Nanobody changes at the surface of immunity protein Imm1

The binder covers a surface of Imm1, an immunity protein from Rugosimonospora, where exposed strands meet several loops and a short helix. All structures and effects on binding here are computed, not measured.

Target sequence: MTTYTMAWGWDDDDPSGQHTIRVQTVEDVDTALNRLASDGAVRVIDVYEGVWAEGQPTPPYGFQLVWGHPERAALTWLGDDPAIAADPSLPEWTEPIPNDQDETPPHHTRITPAQVREALHQYIHTRRQPTNVRWEQH

Starting nanobody: QVQLQESGGGLVQAGGSLRLSCAASGSKISSAFMTWYRQAPGKQREWVATMNGAGGTQYASSVEGRFTLSRDNAKNTVYLQMNSLKPEDTAVYYCNLLKRINLYWGQGTQVTVSS

The predicted pose of the binder on its target:
């Protein structure tokens, strides 16, 4: 069974202070996503296969996502042909969505929390780029 | 605004070496993920290697042992040392900077490895 890491809370002044959680199942992913949305904070979360430790080789990122806003999220694929996820039926969100690292670019906001959750479920099951959303080359 | 400028590409015979440079402005490379991708004509843009903000590195299996990432934070520049080059390494090499959800690209530098 493959282990994935979800990581957040990066601080350039204190890199050791970031948070991580190991996930293996879609239930683990859902528990983590629910917890991270429960306090009203919007966060950038890295999701990747394996375990990251200080000084070890960086794994290729699976995703970077913006999570916690009730209406919109963001999702970026970091493998081959890196790309931004979008739902072509959704407009950009009408206001900036601040997150714990910066502001979320409006063109990244064309995706919902439910769509990101489904994308992560597919990723955990397949280890491949999800197919439930459109991928736009950045 | 973040800008990336690649350099160091060229024509080299198989077995040779090249060093690519990516000079960044508008963001510190130590606060970003610095990645090299490459693209041959008609192919996907393939991930080659990534350096995180702490300086940890990861390589694609096709280049591991032959390519080495390094950086000079004072010059805000990342380097890709490419040794034991093969014709299959022929591609445009792109530097990428990921600063938390924002991807920035250079214009690319051509590497051609002749047999």
């Amino acid at each position: 069974m493959t282990t994935y890491t979800m990581a957040w809370g990066w601080d350039d002044d204190d890199p050791s202070g970031q948070h991580t959680i190991r996930v293996q199942t879609v239930e683990d992913v859902d528990t983590a996503l629910n917890r991270l949305a429960s306090d009203g904070a919007v966060r950038v979360i890295d999701v990747y296969e394996g375990v990251w430790a200080e000084g070890q080789p960086t794994p290729p990122y699976g995703f970077q996502l913006v999570w916690g806003h009730p209406e919109r999220a963001a999702l970026t694929w970091l493998g081959d042909d890196p790309a931004i996820a979008a739902d072509p039926s959704l407009p950009e969100w009408t206001e900036p969505i601040p997150n714990d690292q910066d502001e979320t670019p409006p063109h990244h906001t064309r995706i919902t929390p439910a769509q990101v959750r489904e994308a992560l479920h597919q990723y955990i099951h397949t280890r491949r780029q999800p197919t439930n959303v459109r991928w736009e080359q950045h | 605004q973040v800008q990336l400028q690649e350099s160091g590409g060229g024509l080299v015979q198989a077995g040779g070496s090249l060093r690519l440079s990516c000079a960044a402005s508008g963001s510190k490379i130590s606060s970003a993920f610095m990645t090299w991708y490459r693209q041959a004509p008609g192919k996907q843009r393939e991930w080659v290697a990534t350096m995180n903000g702490a300086g940890g590195t990861q390589y694609a299996s096709s280049v591991e042992g032959r390519f080495t990432l390094s950086r000079d934070n004072a010059k805000n520049t990342v380097y890709l040392q490419m040794n034991s080059l093969k014709p299959e390494d022929t591609a445009v090499y792109y530097c990428n900077l990921l600063k938390r959800i924002n991807l920035y690209w250079g214009q690319g530098t051509q590497v051609t490895v002749s047999s």

Numbering is sequential along each chain, with no antibody scheme. The binder's CDR3 lies against the strands, while its framework holds the target loop from Leu78 to Pro82. Each variant is compared with the reference, the best design so far.

1. Q: Binder Asn102, in CDR3, rests against target Pro105. What affinity change is expected for N102E? A: An increase, and this variant becomes the reference. Glu102 keeps the proline contact and hydrogen-bonds to target His107, His108 and His138. The longer, acidic side chain probably reaches histidines that asparagine cannot.

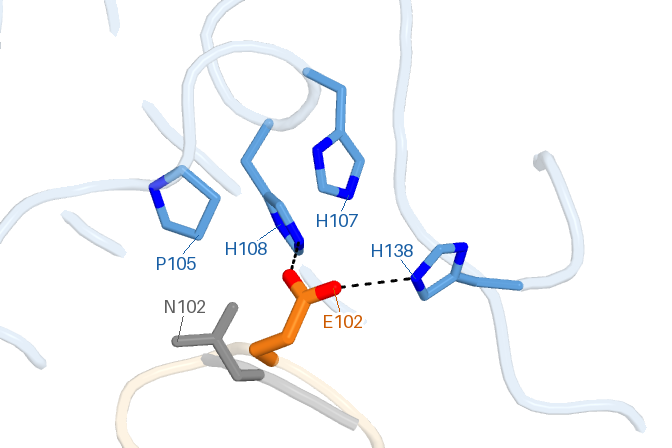
N102E, with the old side chain in gray, the new one in orange, and target Pro105, His107, His108 and His138 in blue. Dashes in these pictures mark polar contacts in a single prediction; the discussion ignores those that don't recur across predictions.

2. Q: Binder Asn52, in CDR2, hydrogen-bonds to target Thr58. Should N52F be considered a predicted gain in binding? A: No, it is predicted to lose heavily, and no reliable complex emerges. Phenylalanine cannot make that hydrogen bond, and its ring may be too bulky here.

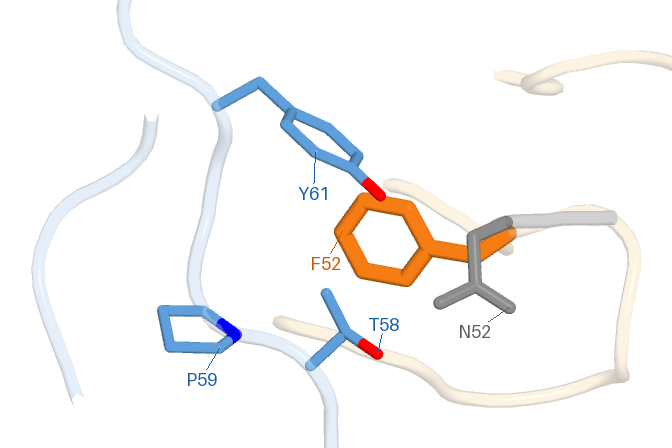
N52F, laid onto the earlier design's pose, near target Thr58, Pro59 and Tyr61.

3. Q: Binder Ser31, in CDR1, touches target Asp12, and binder Glu102 bonds to the histidines. Does S31D+E102W compromise predicted binding? A: Yes, severely. Asp31 sits near the like charge of target Asp12, while Trp102 leaves the histidines to contact and hydrogen-bond with target Asp102. Either change could be costly, and this variant cannot separate them.

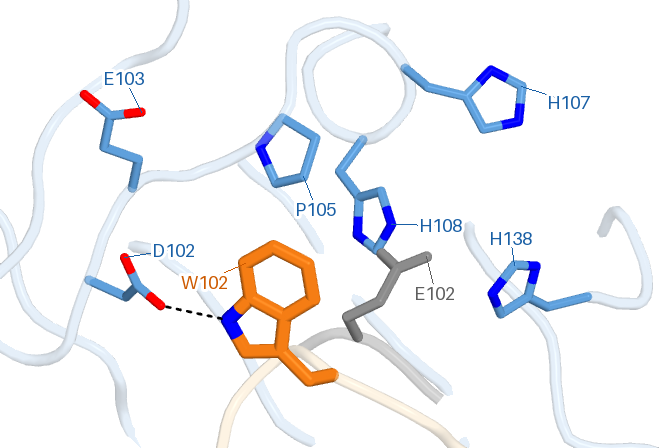
E102W with target Asp102, Pro105, His107, His108 and His138.

4. Q: Binder Ile101, in CDR3, nestles among target Gln64, Leu65, Val66, Ala74, Pro105 and His108, its backbone bonding to Gln64 and Thr76. Does I101V damage the modelled interface? A: No, it likely benefits binding and joins the reference. Val101 keeps both bonds and all that packing except with Ala74, and binder Gln58 gains a hydrogen bond to target Thr58. The smaller side chain may seat the loop more comfortably, though the contacts do not settle this.

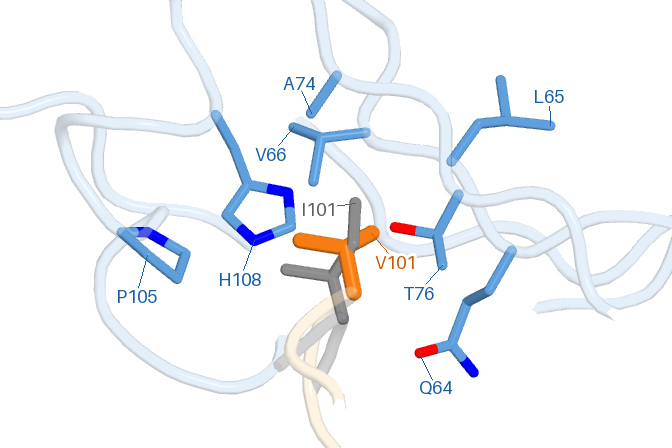
I101V among target Gln64, Leu65, Val66, Ala74, Thr76, Pro105 and His108.

5. Q: In CDR2, binder Asn52 and Gln58 both touch target Trp52, and Gln58 also bonds to target Thr58. Is N52F+Q58Y expected to bind worse? A: Yes, far worse, with no convincing placement on the target. N52F alone already scores as a heavy loss, so little can be said about Tyr58.

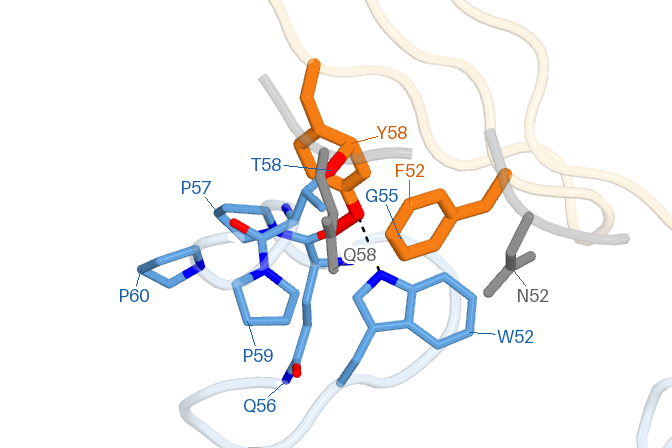
Q58Y and N52F near target Trp52, Pro57, Thr58 and Pro60.

6. Q: Binder Gly53, in CDR2, only grazes target Pro15. With G53P, would the modelled complex be more or less stable? A: About equally stable, so the reference stands. Pro53 and binder Phe33 now touch target Trp10, while binder Ser31 lets go of target Asp12. These shifts may cancel out.

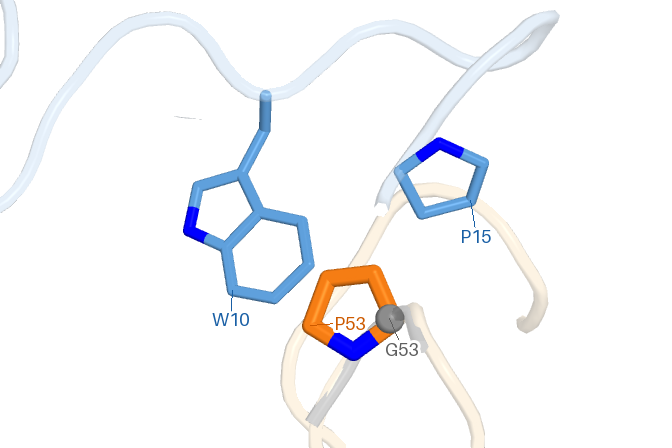
G53P beside target Trp10 and Pro15.

7. Q: Binder Ser31 lies against target Asp12. What affinity change is expected for S31D alone? A: None to speak of, and the change is not kept. Asp31 again lies near that like charge, and a few contacts shift elsewhere. The repulsion seems tolerable, which points to E102W as the main cause of the loss in variant 3.

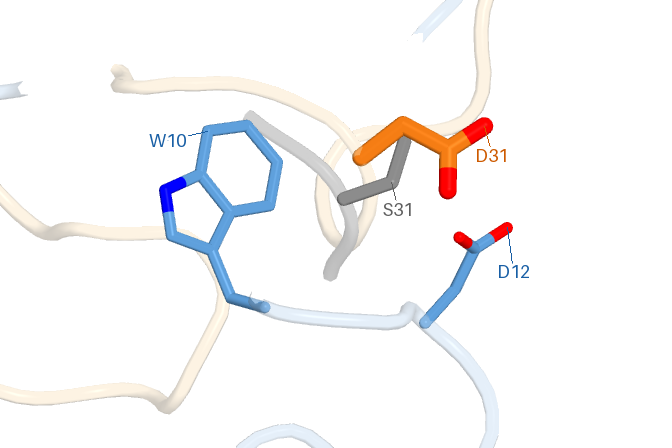
S31D beside target Trp10 and Asp12.

8. Q: Binder Ala54, in CDR2, brushes target Pro15, and Leu98, in CDR3, sits against target Gln64 and Leu78. Should A54L+L98F count as a predicted gain? A: No, it is a large predicted loss, and the binding position becomes uncertain. Both side chains grow, so crowding is plausible at either site.

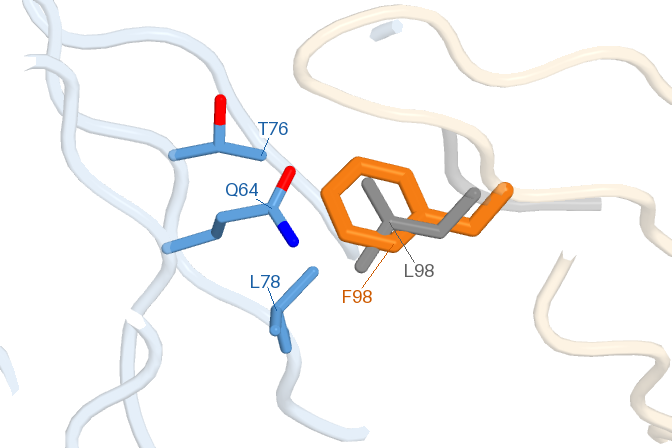
L98F with target Gln64, Thr76 and Leu78.

9. Q: In the reference, binder Glu102 hydrogen-bonds to target His107 and His108. Does E102L compromise predicted binding? A: Yes, badly. Leu102 lies against target Pro105 and His108 but cannot hydrogen-bond, and binder Gln44 loses its hold on target Asp81. Together with the asparagine and tryptophan results, this suggests that the histidines favor a polar, ideally acidic, partner.

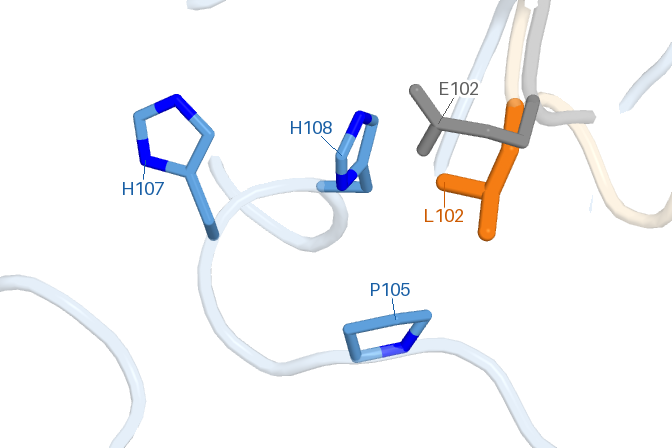
E102L with target Pro105, His107 and His108.

10. Q: Binder Thr57, in CDR2, skims target Trp52, Gln56 and Pro57, while binder Leu98 meets target Gln64 and Leu78. Does T57V+L98Y damage the modelled interface? A: Yes, binding likely suffers greatly, and no dependable complex forms. An aromatic ring may not fit at position 98, but T57V could also contribute.

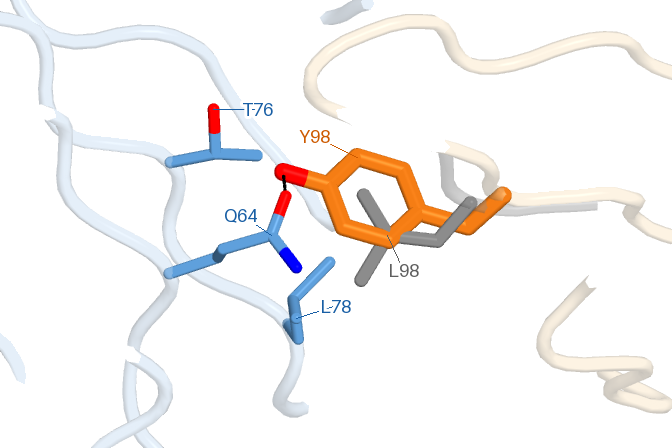
L98Y with target Gln64, Thr76 and Leu78.

11. Q: Binder Leu98 spans target Gln64 and Leu78. Is L98V expected to bind worse? A: Yes, much worse. Val98 still touches Leu78 but no longer reaches Gln64, and binder Gln58 loses its bond to target Thr58. Leucine's length seems necessary to fill this space.

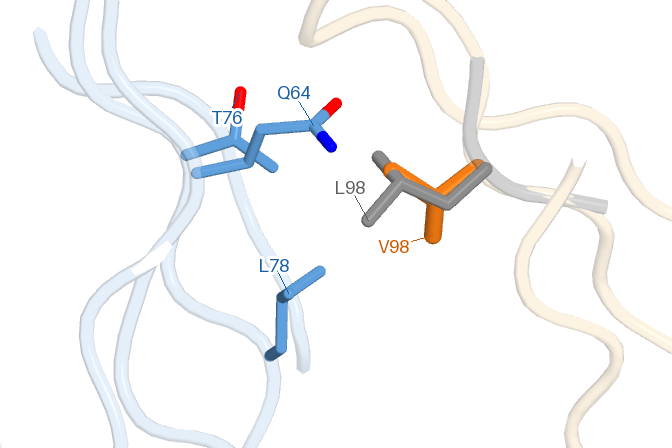
L98V with target Gln64, Thr76 and Leu78.

12. Q: Binder Gly56, in CDR2, is just within reach of target Trp52, and binder Leu98 contacts target Gln64 and Leu78. With G56T+L98F, would the modelled complex be more or less stable? A: Far less stable, with no trustworthy arrangement of the chains. Every variant with a ring at 98 fares this way, which suggests a size limit, although each carries a second change.

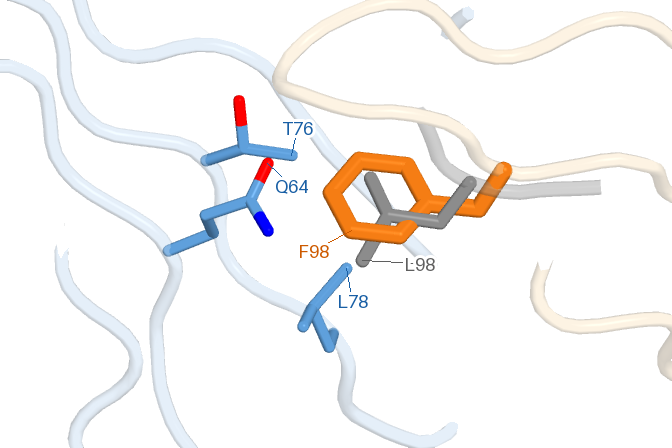
L98F near target Gln64, Thr76 and Leu78.

13. Q: Binder Gly53 makes only faint contact with target Pro15. What affinity change is expected for G53L? A: A large decrease, and the binder finds no clear position. Since compact proline is tolerated, the trouble is probably leucine's projecting bulk rather than the loss of glycine's flexibility.

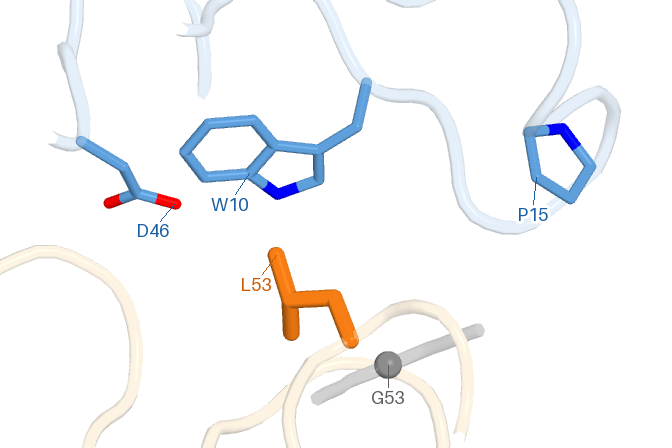
G53L near target Trp10, Pro15 and Asp46.

14. Q: Binder Ala54 lightly touches target Pro15. Should A54G be considered a predicted gain? A: No, predicted binding drops sharply. Gly54 grazes target Trp10 and Pro15, while binder Ser31 loses target Asp12 and the backbone of binder Arg100 loses its bond to target Gln64. The local contacts do not explain so large a drop, though glycine may loosen CDR2.

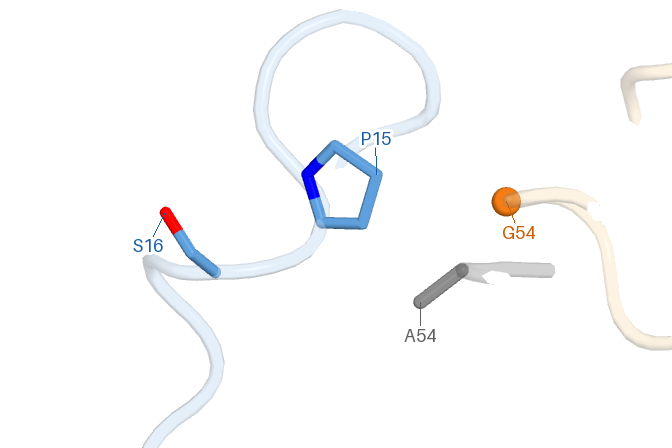
A54G beside target Pro15 and Ser16.

15. Q: Binder Leu103, in CDR3, lies on target Thr76 and Pro82. Does L103T compromise predicted binding? A: Yes, greatly, and the complex can no longer be modelled with confidence. Threonine is shorter and more polar, so it probably covers this patch poorly.

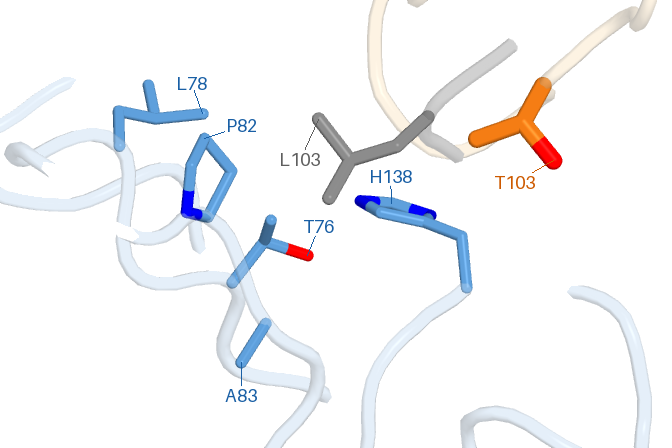
L103T with target Thr76, Leu78, Pro82, Ala83 and His138.

16. Q: In CDR3, binder Lys99 forms a salt bridge with target Asp12. Binder Arg100 forms one with target Asp102 and also bonds to target Gln64 and Gln101. Does K99R+R100S damage the modelled interface? A: No, it likely benefits binding and becomes the reference. Both salt bridges go, but Arg99 bonds to the backbone of target Gln101. Ser100 bonds to target Asn99 and the Glu103 backbone, and through its own backbone to target Gln64 and Gln101. Binder Val101 also gains a backbone bond to target His108. A small polar residue may let the loops sit closer, but neither change is tested alone.

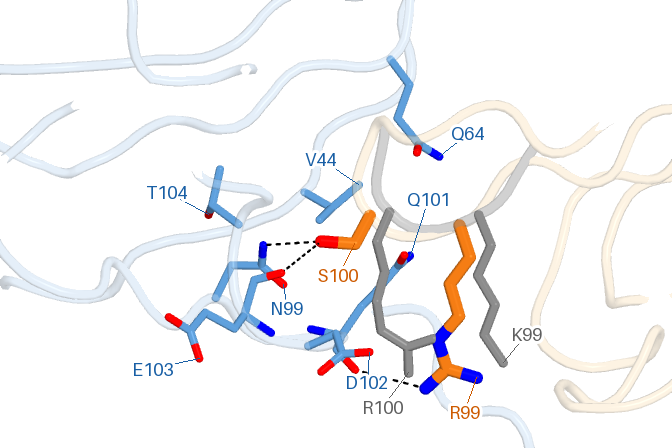
R100S and K99R with target Gln64, Asn99, Gln101, Asp102 and Glu103.

The best design overall carries K99R+R100S+I101V+N102E. Its predicted binding is far better than the starting nanobody's, and its interface is modelled with confidence.

Final nanobody: QVQLQESGGGLVQAGGSLRLSCAASGSKISSAFMTWYRQAPGKQREWVATMNGAGGTQYASSVEGRFTLSRDNAKNTVYLQMNSLKPEDTAVYYCNLLRSVELYWGQGTQVTVSS

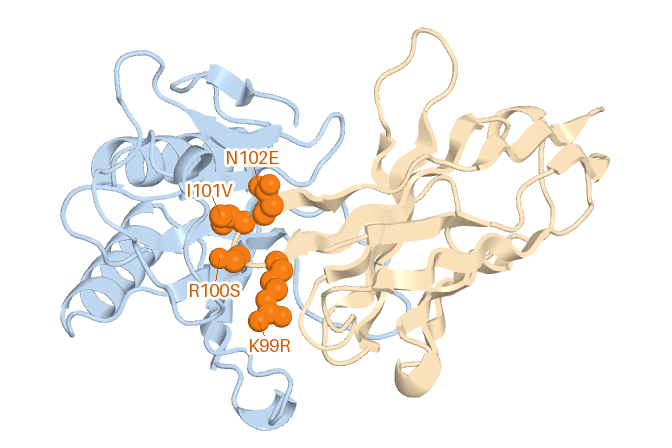
The final complex, with the target in pale blue, the binder in pale orange, and side chains that differ from the start as orange spheres.

The predictions favor a closely fitted CDR3. Binder position 98 suits leucine against target Gln64 and Leu78, position 101 suits valine beside target Leu65 and Val66, and position 103 suits leucine over target Thr76 and Pro82. Position 102 does best with glutamate facing target His107 and His108. At 99 and 100, arginine and serine together are favored for hydrogen bonding to the target loop around Gln101. Binder framework residues Tyr37, Gln44, Arg45, Trp47 and Trp105 hold the target's Leu78 to Pro82 loop, though no variant tests them.

The predictions argue against hydrophobic replacements at 102, valine at 98 and threonine at 103, and probably against aromatic rings at 98. In CDR2 they favor keeping Asn52, a compact residue at 53 and Ala54, since even lightly touching positions can be sensitive to both added and lost bulk.